Student: The target is a KTSC domain-containing protein from Pedobacter agri: MKKVTLLNQSFNVHDRLEQFNVNIAQSSSVSFFGSNPNTGSMFVQFKNGGTYIYSGVTPEVRKEMHTAPSIGSFISKNLVKKFPSEKLEGKGIFS

The starting nanobody is: QVQLQESGGGLVQPGGSLRLSCAASGTTFPLILLGWYRQAPGKERELVASIDIDGDTEYAESVEGRFTISRDNVKNTLYLQMNSLKPEDTAMYYCRDELDKSWGQGTQVTVSS

Computed backbone of the complex, before any changes:
Amino acid sequence: MKKVTLLNQSFNVHDRLEQFNVNIAQSSSVSFFGSNPNTGSMFVQFKNGGTYIYSGVTPEVRKEMHTAPSIGSFISKNLVKKFPSEKLEGKGIFS
Amino acid sequence: QVQLQESGGGLVQPGGSLRLSCAASGTTFPLILLGWYRQAPGKERELVASIDIDGDTEYAESVEGRFTISRDNVKNTLYLQMNSLKPEDTAMYYCRDELDKSWGQGTQVTVSS
């Protein structure tokens, strides 16, 4: 099982997310997000515990997500309704 | 599993108002992104309005200024206030959990003189 260190804390990473970078979100609705630049996929882990992988995400959207002033609003407007998704069983990133 | 139930539809005259409700059950947390959709006979289902957990909204151009989406996170309920209703607003109205892509069963709104 892969682990990552974020802000001096160790987290376990779901097997489906091994190739993704992992970012802590500063958001009321999102806990973690990341991208796999090799596949054009992004993941989002919401504070309700749901983790989703979005596929076919264009390079422009992937770049904008990392610099968006509100990651939660960006995801809602540009990701959730626009790209296919798969919900993971269990948590994606966990301690 | 989250369950969604709409209510508040009915028959109304042009220029009238209705308030739709959508009760969410089967979760202990407020849903992240909720939407109202509608489907008129012979047409595809279309987004009417959406609202996220922070209260940020999006509206279809055809309803902006007349409809107001809102939510009550304590009751876990989604609302659609529909004012200045027109015959072209006649449709089955559905609420949707946008993350899980799950639908309610719908409530009929009919605007007719």

What is the site like?

Tutor: It spans the target's Ser27 to Val30 loop, Phe46 to Asn48, Tyr52, a helical stretch from Ile71 to Lys81, and Lys87. Initially, binder Ile32, Leu33 and Leu99 supply hydrophobic contacts, while Glu58 and Asp100 pair with target Lys81 and Lys87. Structures and binding outcomes alike are computed, not measured. Numbering is sequential along each chain, and the best design so far is the reference.

Student: What do D54Q, D56K and K101F do?

Tutor: They are predicted to weaken binding greatly, leaving no reliable pose. In the reference, Asp54 in CDR2 hydrogen-bonds to target Ser28, while Asp56 and CDR3's Lys101 only graze the target. Losing two acids may hurt beside a lysine-rich surface.

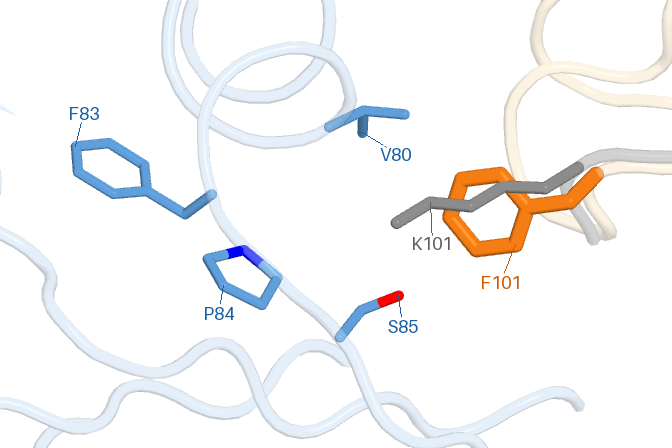
K101F overlaid on the reference pose near target Val80 and Phe83, with old side chains gray, new ones orange and target residues blue. Dashes in these pictures mark polar contacts in a single prediction; the description keeps to bonds found in a majority of the models.

Student: And S50Q with D52N in CDR2?

Tutor: This ranks better and becomes the reference. Gln50 keeps serine's hydrogen bond to target Lys81, and Asn52 bonds to target Ser73 and Ser76, which aspartate hardly reached. That may offset losing Glu58's salt bridge. Binder Asp54 switches to target Ser70.

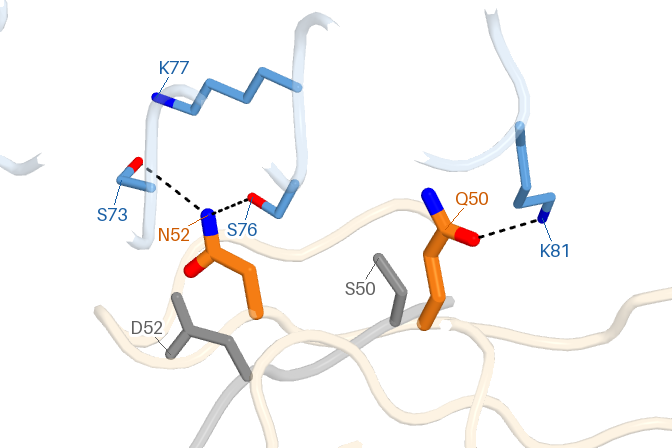
S50Q and D52N near target Ser73, Ser76 and Lys81.

Student: What about T27L, I32L and D54G?

Tutor: The design ranks far worse, without a dependable pose. In CDR1, Thr27 is peripheral, but Ile32 rests against target Phe46 and Ile75. Leucine branches differently there, and glycine cannot supply Asp54's side-chain bonding; either could matter.

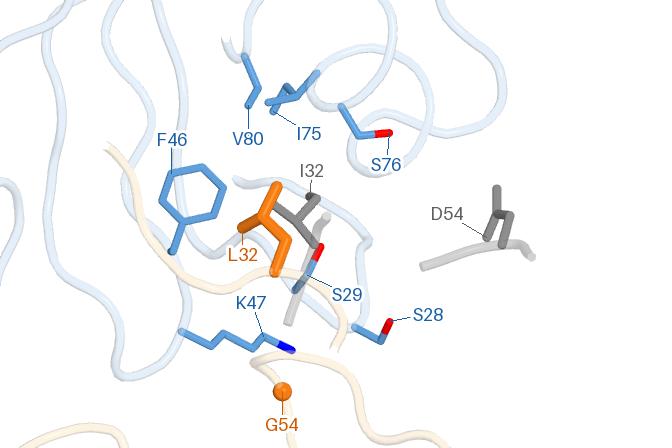
I32L and D54G near target Ser28, Phe46 and Ile75.

Student: How do L33I and D56Q fare?

Tutor: Predicted binding weakens sharply, and the pose is uncertain. Leu33 in CDR1 lies against target Ser76 and Val80, and Asp56 in this reference pairs with target Lys77. Neutral glutamine cannot retain that salt bridge.

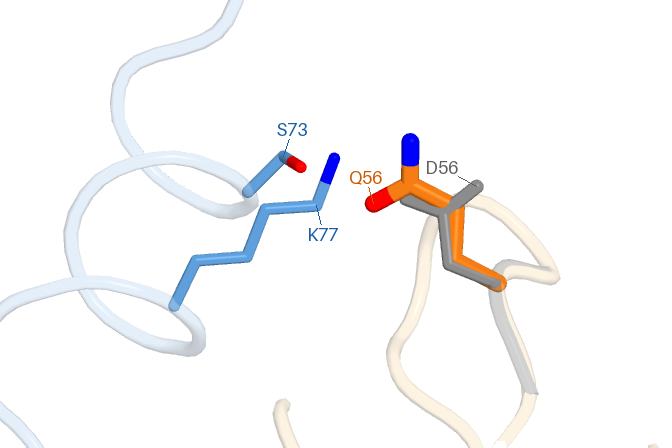
D56Q overlaid on the reference pose near target Ser73 and Lys77.

Student: Suppose we take T27L, N52W and I53L.

Tutor: That ranks far worse, with no trustworthy placement. Asn52 bonds to the target's helix serines and Ile53 touches target Gly72. Tryptophan may be too bulky there, though the other changes could contribute.

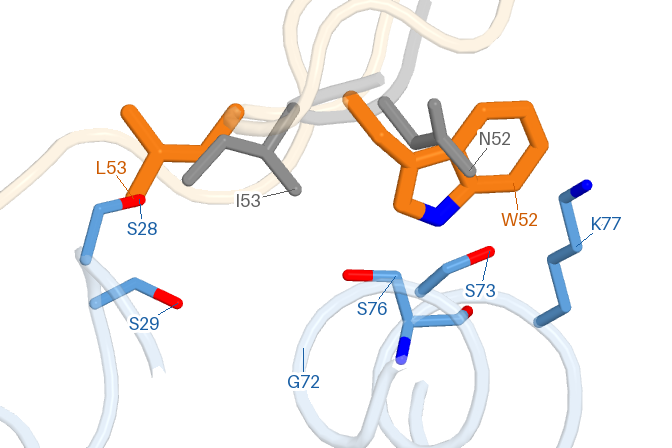
N52W and I53L near target Gly72, Ser73 and Ser76.

Student: What happens with L31I and E98P?

Tutor: They are predicted to weaken binding substantially, and no clear pose emerges. Leu31 has no lasting target contact, but Glu98 in CDR3 pairs with target Lys81. Proline removes the charge and may distort the loop.

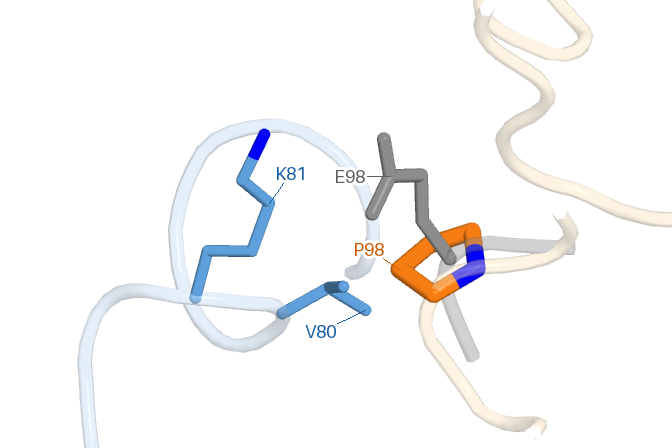
E98P overlaid on the reference pose near target Val80 and Lys81.

Student: And P30V with I53H?

Tutor: The pair ranks better and is carried forward. Val30 in CDR1 reaches target Phe46, whereas proline only brushed the serine loop. His53 gives up the contact with target Gly72, but binder Phe29 gains a backbone hydrogen bond with target Asn48. The benefit may come from CDR1.

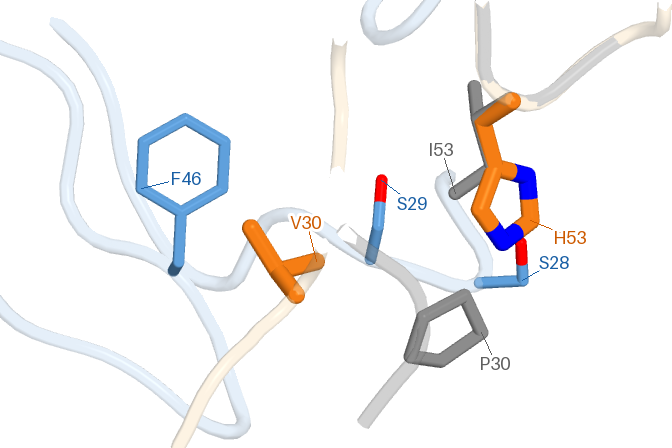
P30V and I53H near target Ser28 and Phe46, with the old binder overlaid on the new pose.

Student: What do V30P and I32F give?

Tutor: They are predicted to strengthen binding, giving a new reference. Ile32 was touching target Gly72; phenylalanine also covers Ser29, Phe46, Ile75, Ser76 and Val80, a largely hydrophobic patch suited to a ring. The restored Pro30 leaves target Phe46 for Lys47 and Asn48, bonding to the latter through its backbone.

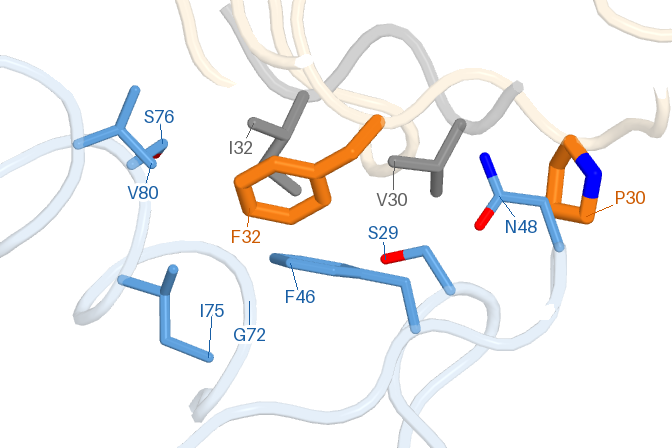
V30P and I32F near target Phe46, Asn48, Ile75 and Val80.

Student: How about L33F, N52L and H53I?

Tutor: This ranks far better, and all three are kept. Phe33 adds target Lys81 to leucine's contacts. Leu52 trades a hydrogen bond for packing against target Ser73 and Ser76. Ile53 leaves histidine's place by the serine loop for target Phe46, Gly72 and Ile75. The pose shifts, bringing binder Phe32 to target Lys47 and Asn48, and binder Asp54 to the serine loop. Hydrophobic coverage plausibly helps, but the credit cannot be divided.

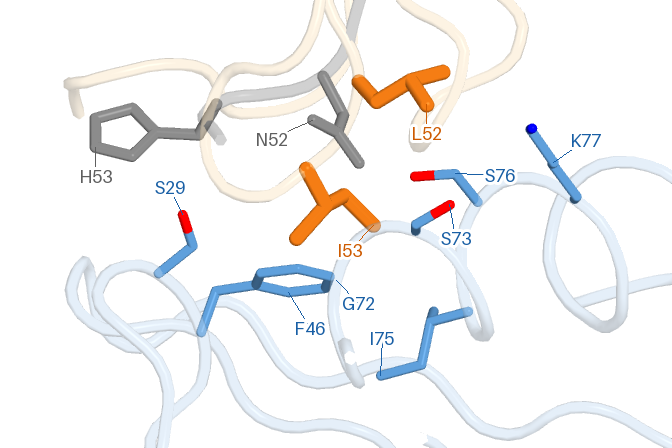
N52L and H53I near target Phe46, Ser73, Ile75 and Ser76.

Student: What of F29I and F33Y?

Tutor: Predicted binding weakens. Ile29 gains contact with target Asn48 and Gly49, and Tyr33 bonds to target Ser76's backbone but loses the ring's contact with Lys81. Binder Thr28 and Pro30 also lose their backbone bonds to Asn48, perhaps outweighing the gains.

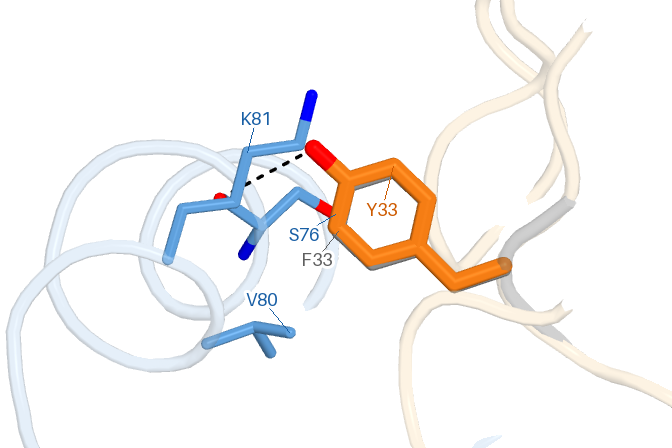
F33Y near target Ser76, Val80 and Lys81.

Student: And P30T with D54S?

Tutor: That ranks far worse. Asp54 hydrogen-bonds to target Ser27, Ser28, Ser29 and the backbone of Gly72, a good setting for a carboxylate. Serine merely rests against Gly72 and Ser73. Thr30 still touches target Asn48 but loses the backbone bond, so both regions suffer.

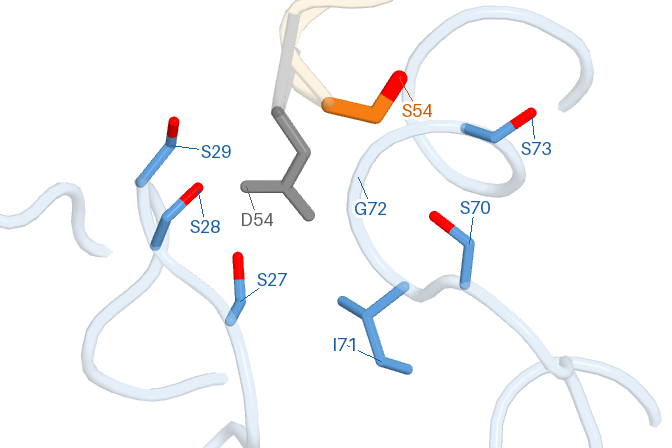
D54S near target Ser27, Ser28, Ser29 and Gly72.

Student: What follows from D54Y and E98L?

Tutor: A large predicted weakening of binding, with no reliable pose. Tyrosine probably cannot fit Asp54's polar niche, and leucine cannot replace Glu98's salt bridge to target Lys81.

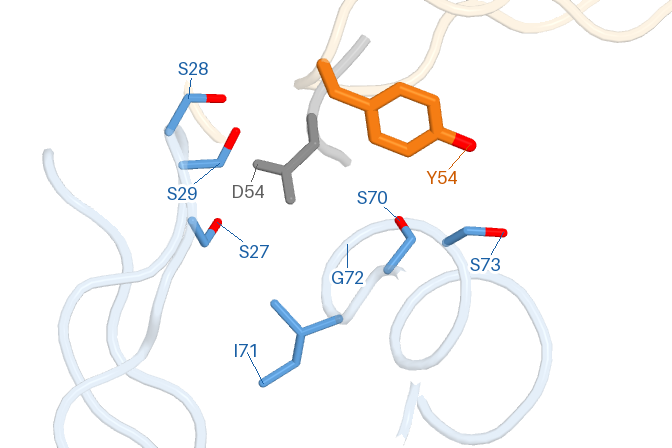
D54Y overlaid on the reference pose near target Ser27 to Ser29.

Student: How do F32W and L99A compare?

Tutor: Far worse in the ranking. Of Phe32's partners, tryptophan retains only target Phe46. Leu99 in CDR3 sits against target Phe46, Tyr52 and Val80, while alanine just skims Val80. Both changes reduce packing, and CDR1's backbone bonds to target Asn48 disappear.

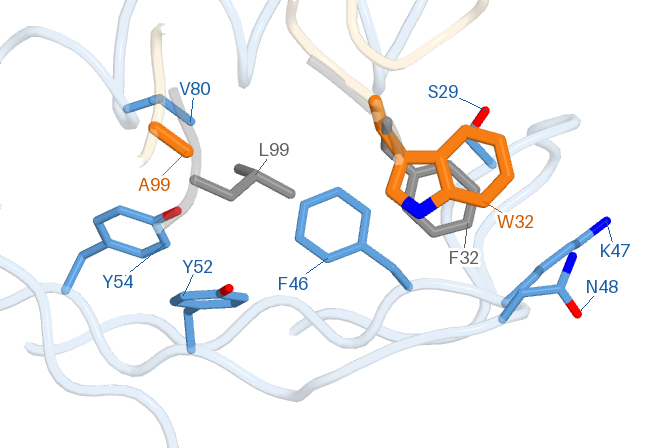
F32W and L99A near target Phe46, Tyr52 and Val80.

Student: What about Q50S and K101R?

Tutor: They are predicted to weaken binding considerably. Arg101 keeps lysine's bond to target Val80's backbone and adds bonds to Phe83's backbone and Ser85. Ser50, however, loses glutamine's bond to target Lys81, and binder Leu52 leaves target Ser73. Serine reached Lys81 in the starting design, so these contacts explain the drop only partly.

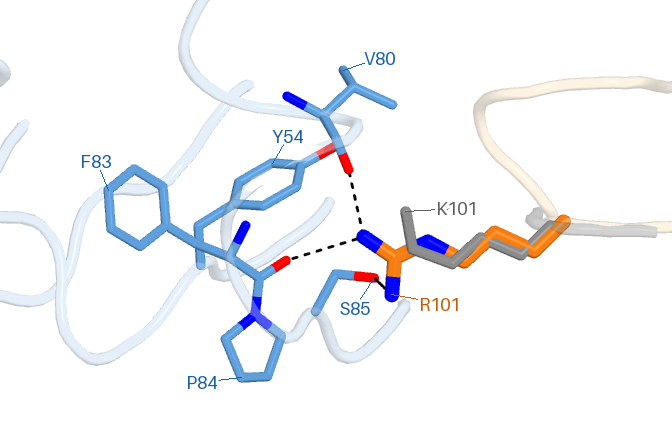
K101R near target Val80, Phe83 and Ser85.

Student: And L52I with E58Y?

Tutor: The design ranks far worse and lacks a credible pose. Glu58 in CDR2 now pairs with target Lys77, a salt bridge tyrosine cannot make. Isoleucine's earlier branch may also disturb Leu52's fit against the helix.

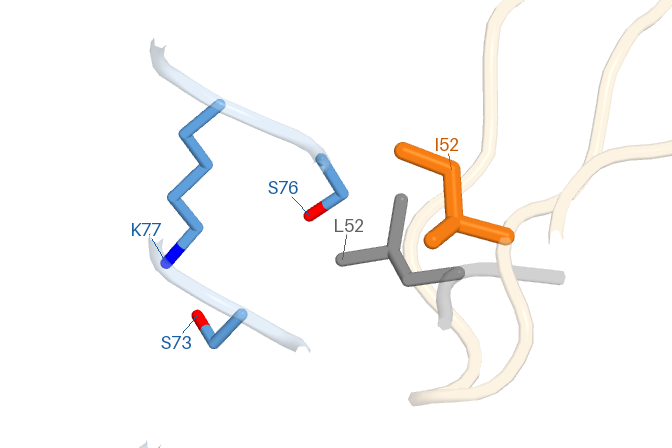
L52I near target Ser73, Ser76 and Lys77.

Student: What do L52S and D54N do?

Tutor: Predicted binding weakens greatly, leaving the pose unresolved. Serine offers less surface than Leu52. Asparagine resembles Asp54 in shape but is neutral and swaps an acceptor for a donor, which may not suit the target's serine loop.

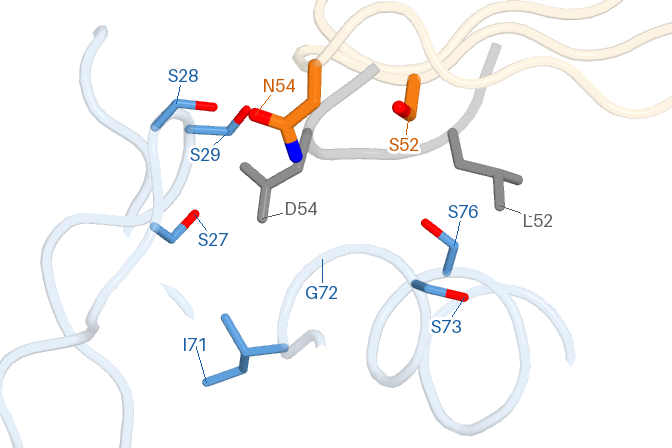
L52S and D54N overlaid on the reference pose near target Ser27 to Ser29 and Ser76.

Student: And L52M with D54F?

Tutor: This ranks far worse, again without a dependable pose. Methionine preserves Leu52's hydrophobic character, but phenylalanine's ring cannot make Asp54's hydrogen bonds, the likelier cause.

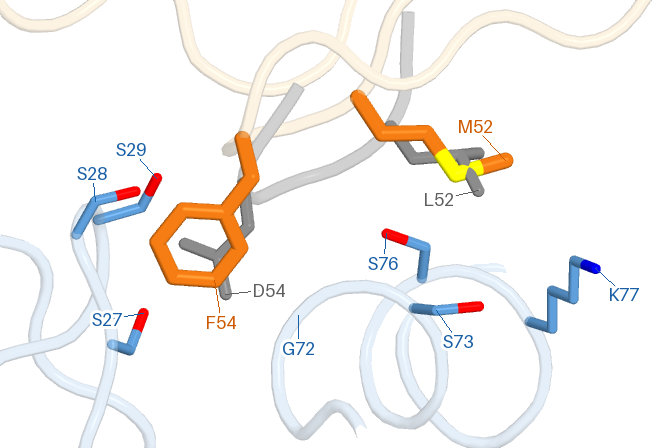
L52M and D54F overlaid on the reference pose near target Ser28, Gly72 and Ser73.

Student: How do F32Y and F33N fare?

Tutor: They rank worse. Tyr32 keeps most of phenylalanine's packing and bonds to target Asn48's backbone, but loses Lys47. Asn33 bonds to target Ser76 while abandoning Val80 and Lys81. The new hydrogen bonds apparently do not repay the lost packing.

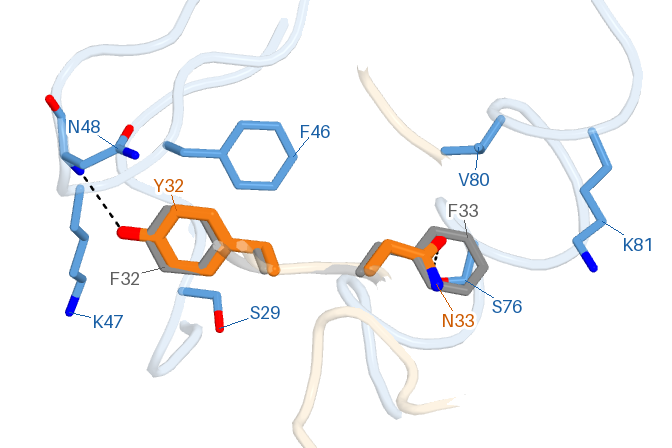
F32Y and F33N near target Phe46, Asn48, Ser76 and Val80.

Student: Which design is best overall?

Tutor: The one from L33F, N52L and H53I, which ranks far better than the start and has a confidently predicted interface. Its net changes are I32F, L33F, S50Q and D52L: QVQLQESGGGLVQPGGSLRLSCAASGTTFPLFFLGWYRQAPGKERELVAQILIDGDTEYAESVEGRFTISRDNVKNTLYLQMNSLKPEDTAMYYCRDELDKSWGQGTQVTVSS

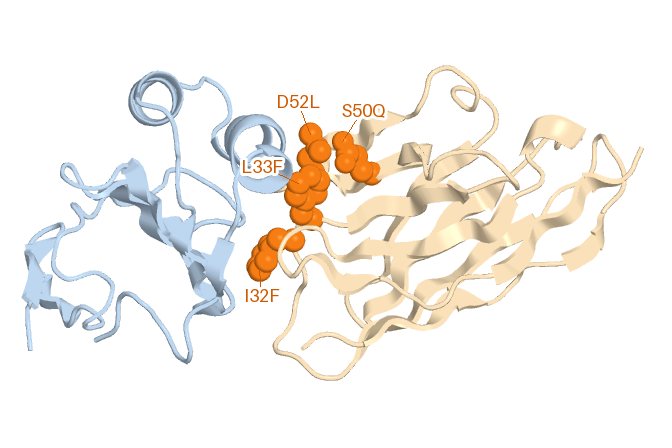
The final complex, with the target pale blue, the binder pale orange and side chains differing from the start as orange spheres.

Student: So what does this target want?

Tutor: The predictions favor a hydrophobic core: binder Phe32, Ile53 and Leu99 around target Phe46, with Phe33 and Leu52 along the helix. Around it, they favor Asp54 at the serine loop, Gln50 near target Lys81, and binder Glu58, Glu98 and Asp100 facing target Lys77, Lys81 and Lys87 respectively. CDR1's backbone should stay within bonding distance of target Asn48.

They disfavor removing those acids, shrinking Leu99, placing tryptophan at binder position 32, or trading Phe33's packing for a hydrogen bond. Every design replacing Asp54 ranks far worse, but changes always come in groups, so each single-position preference remains an inference.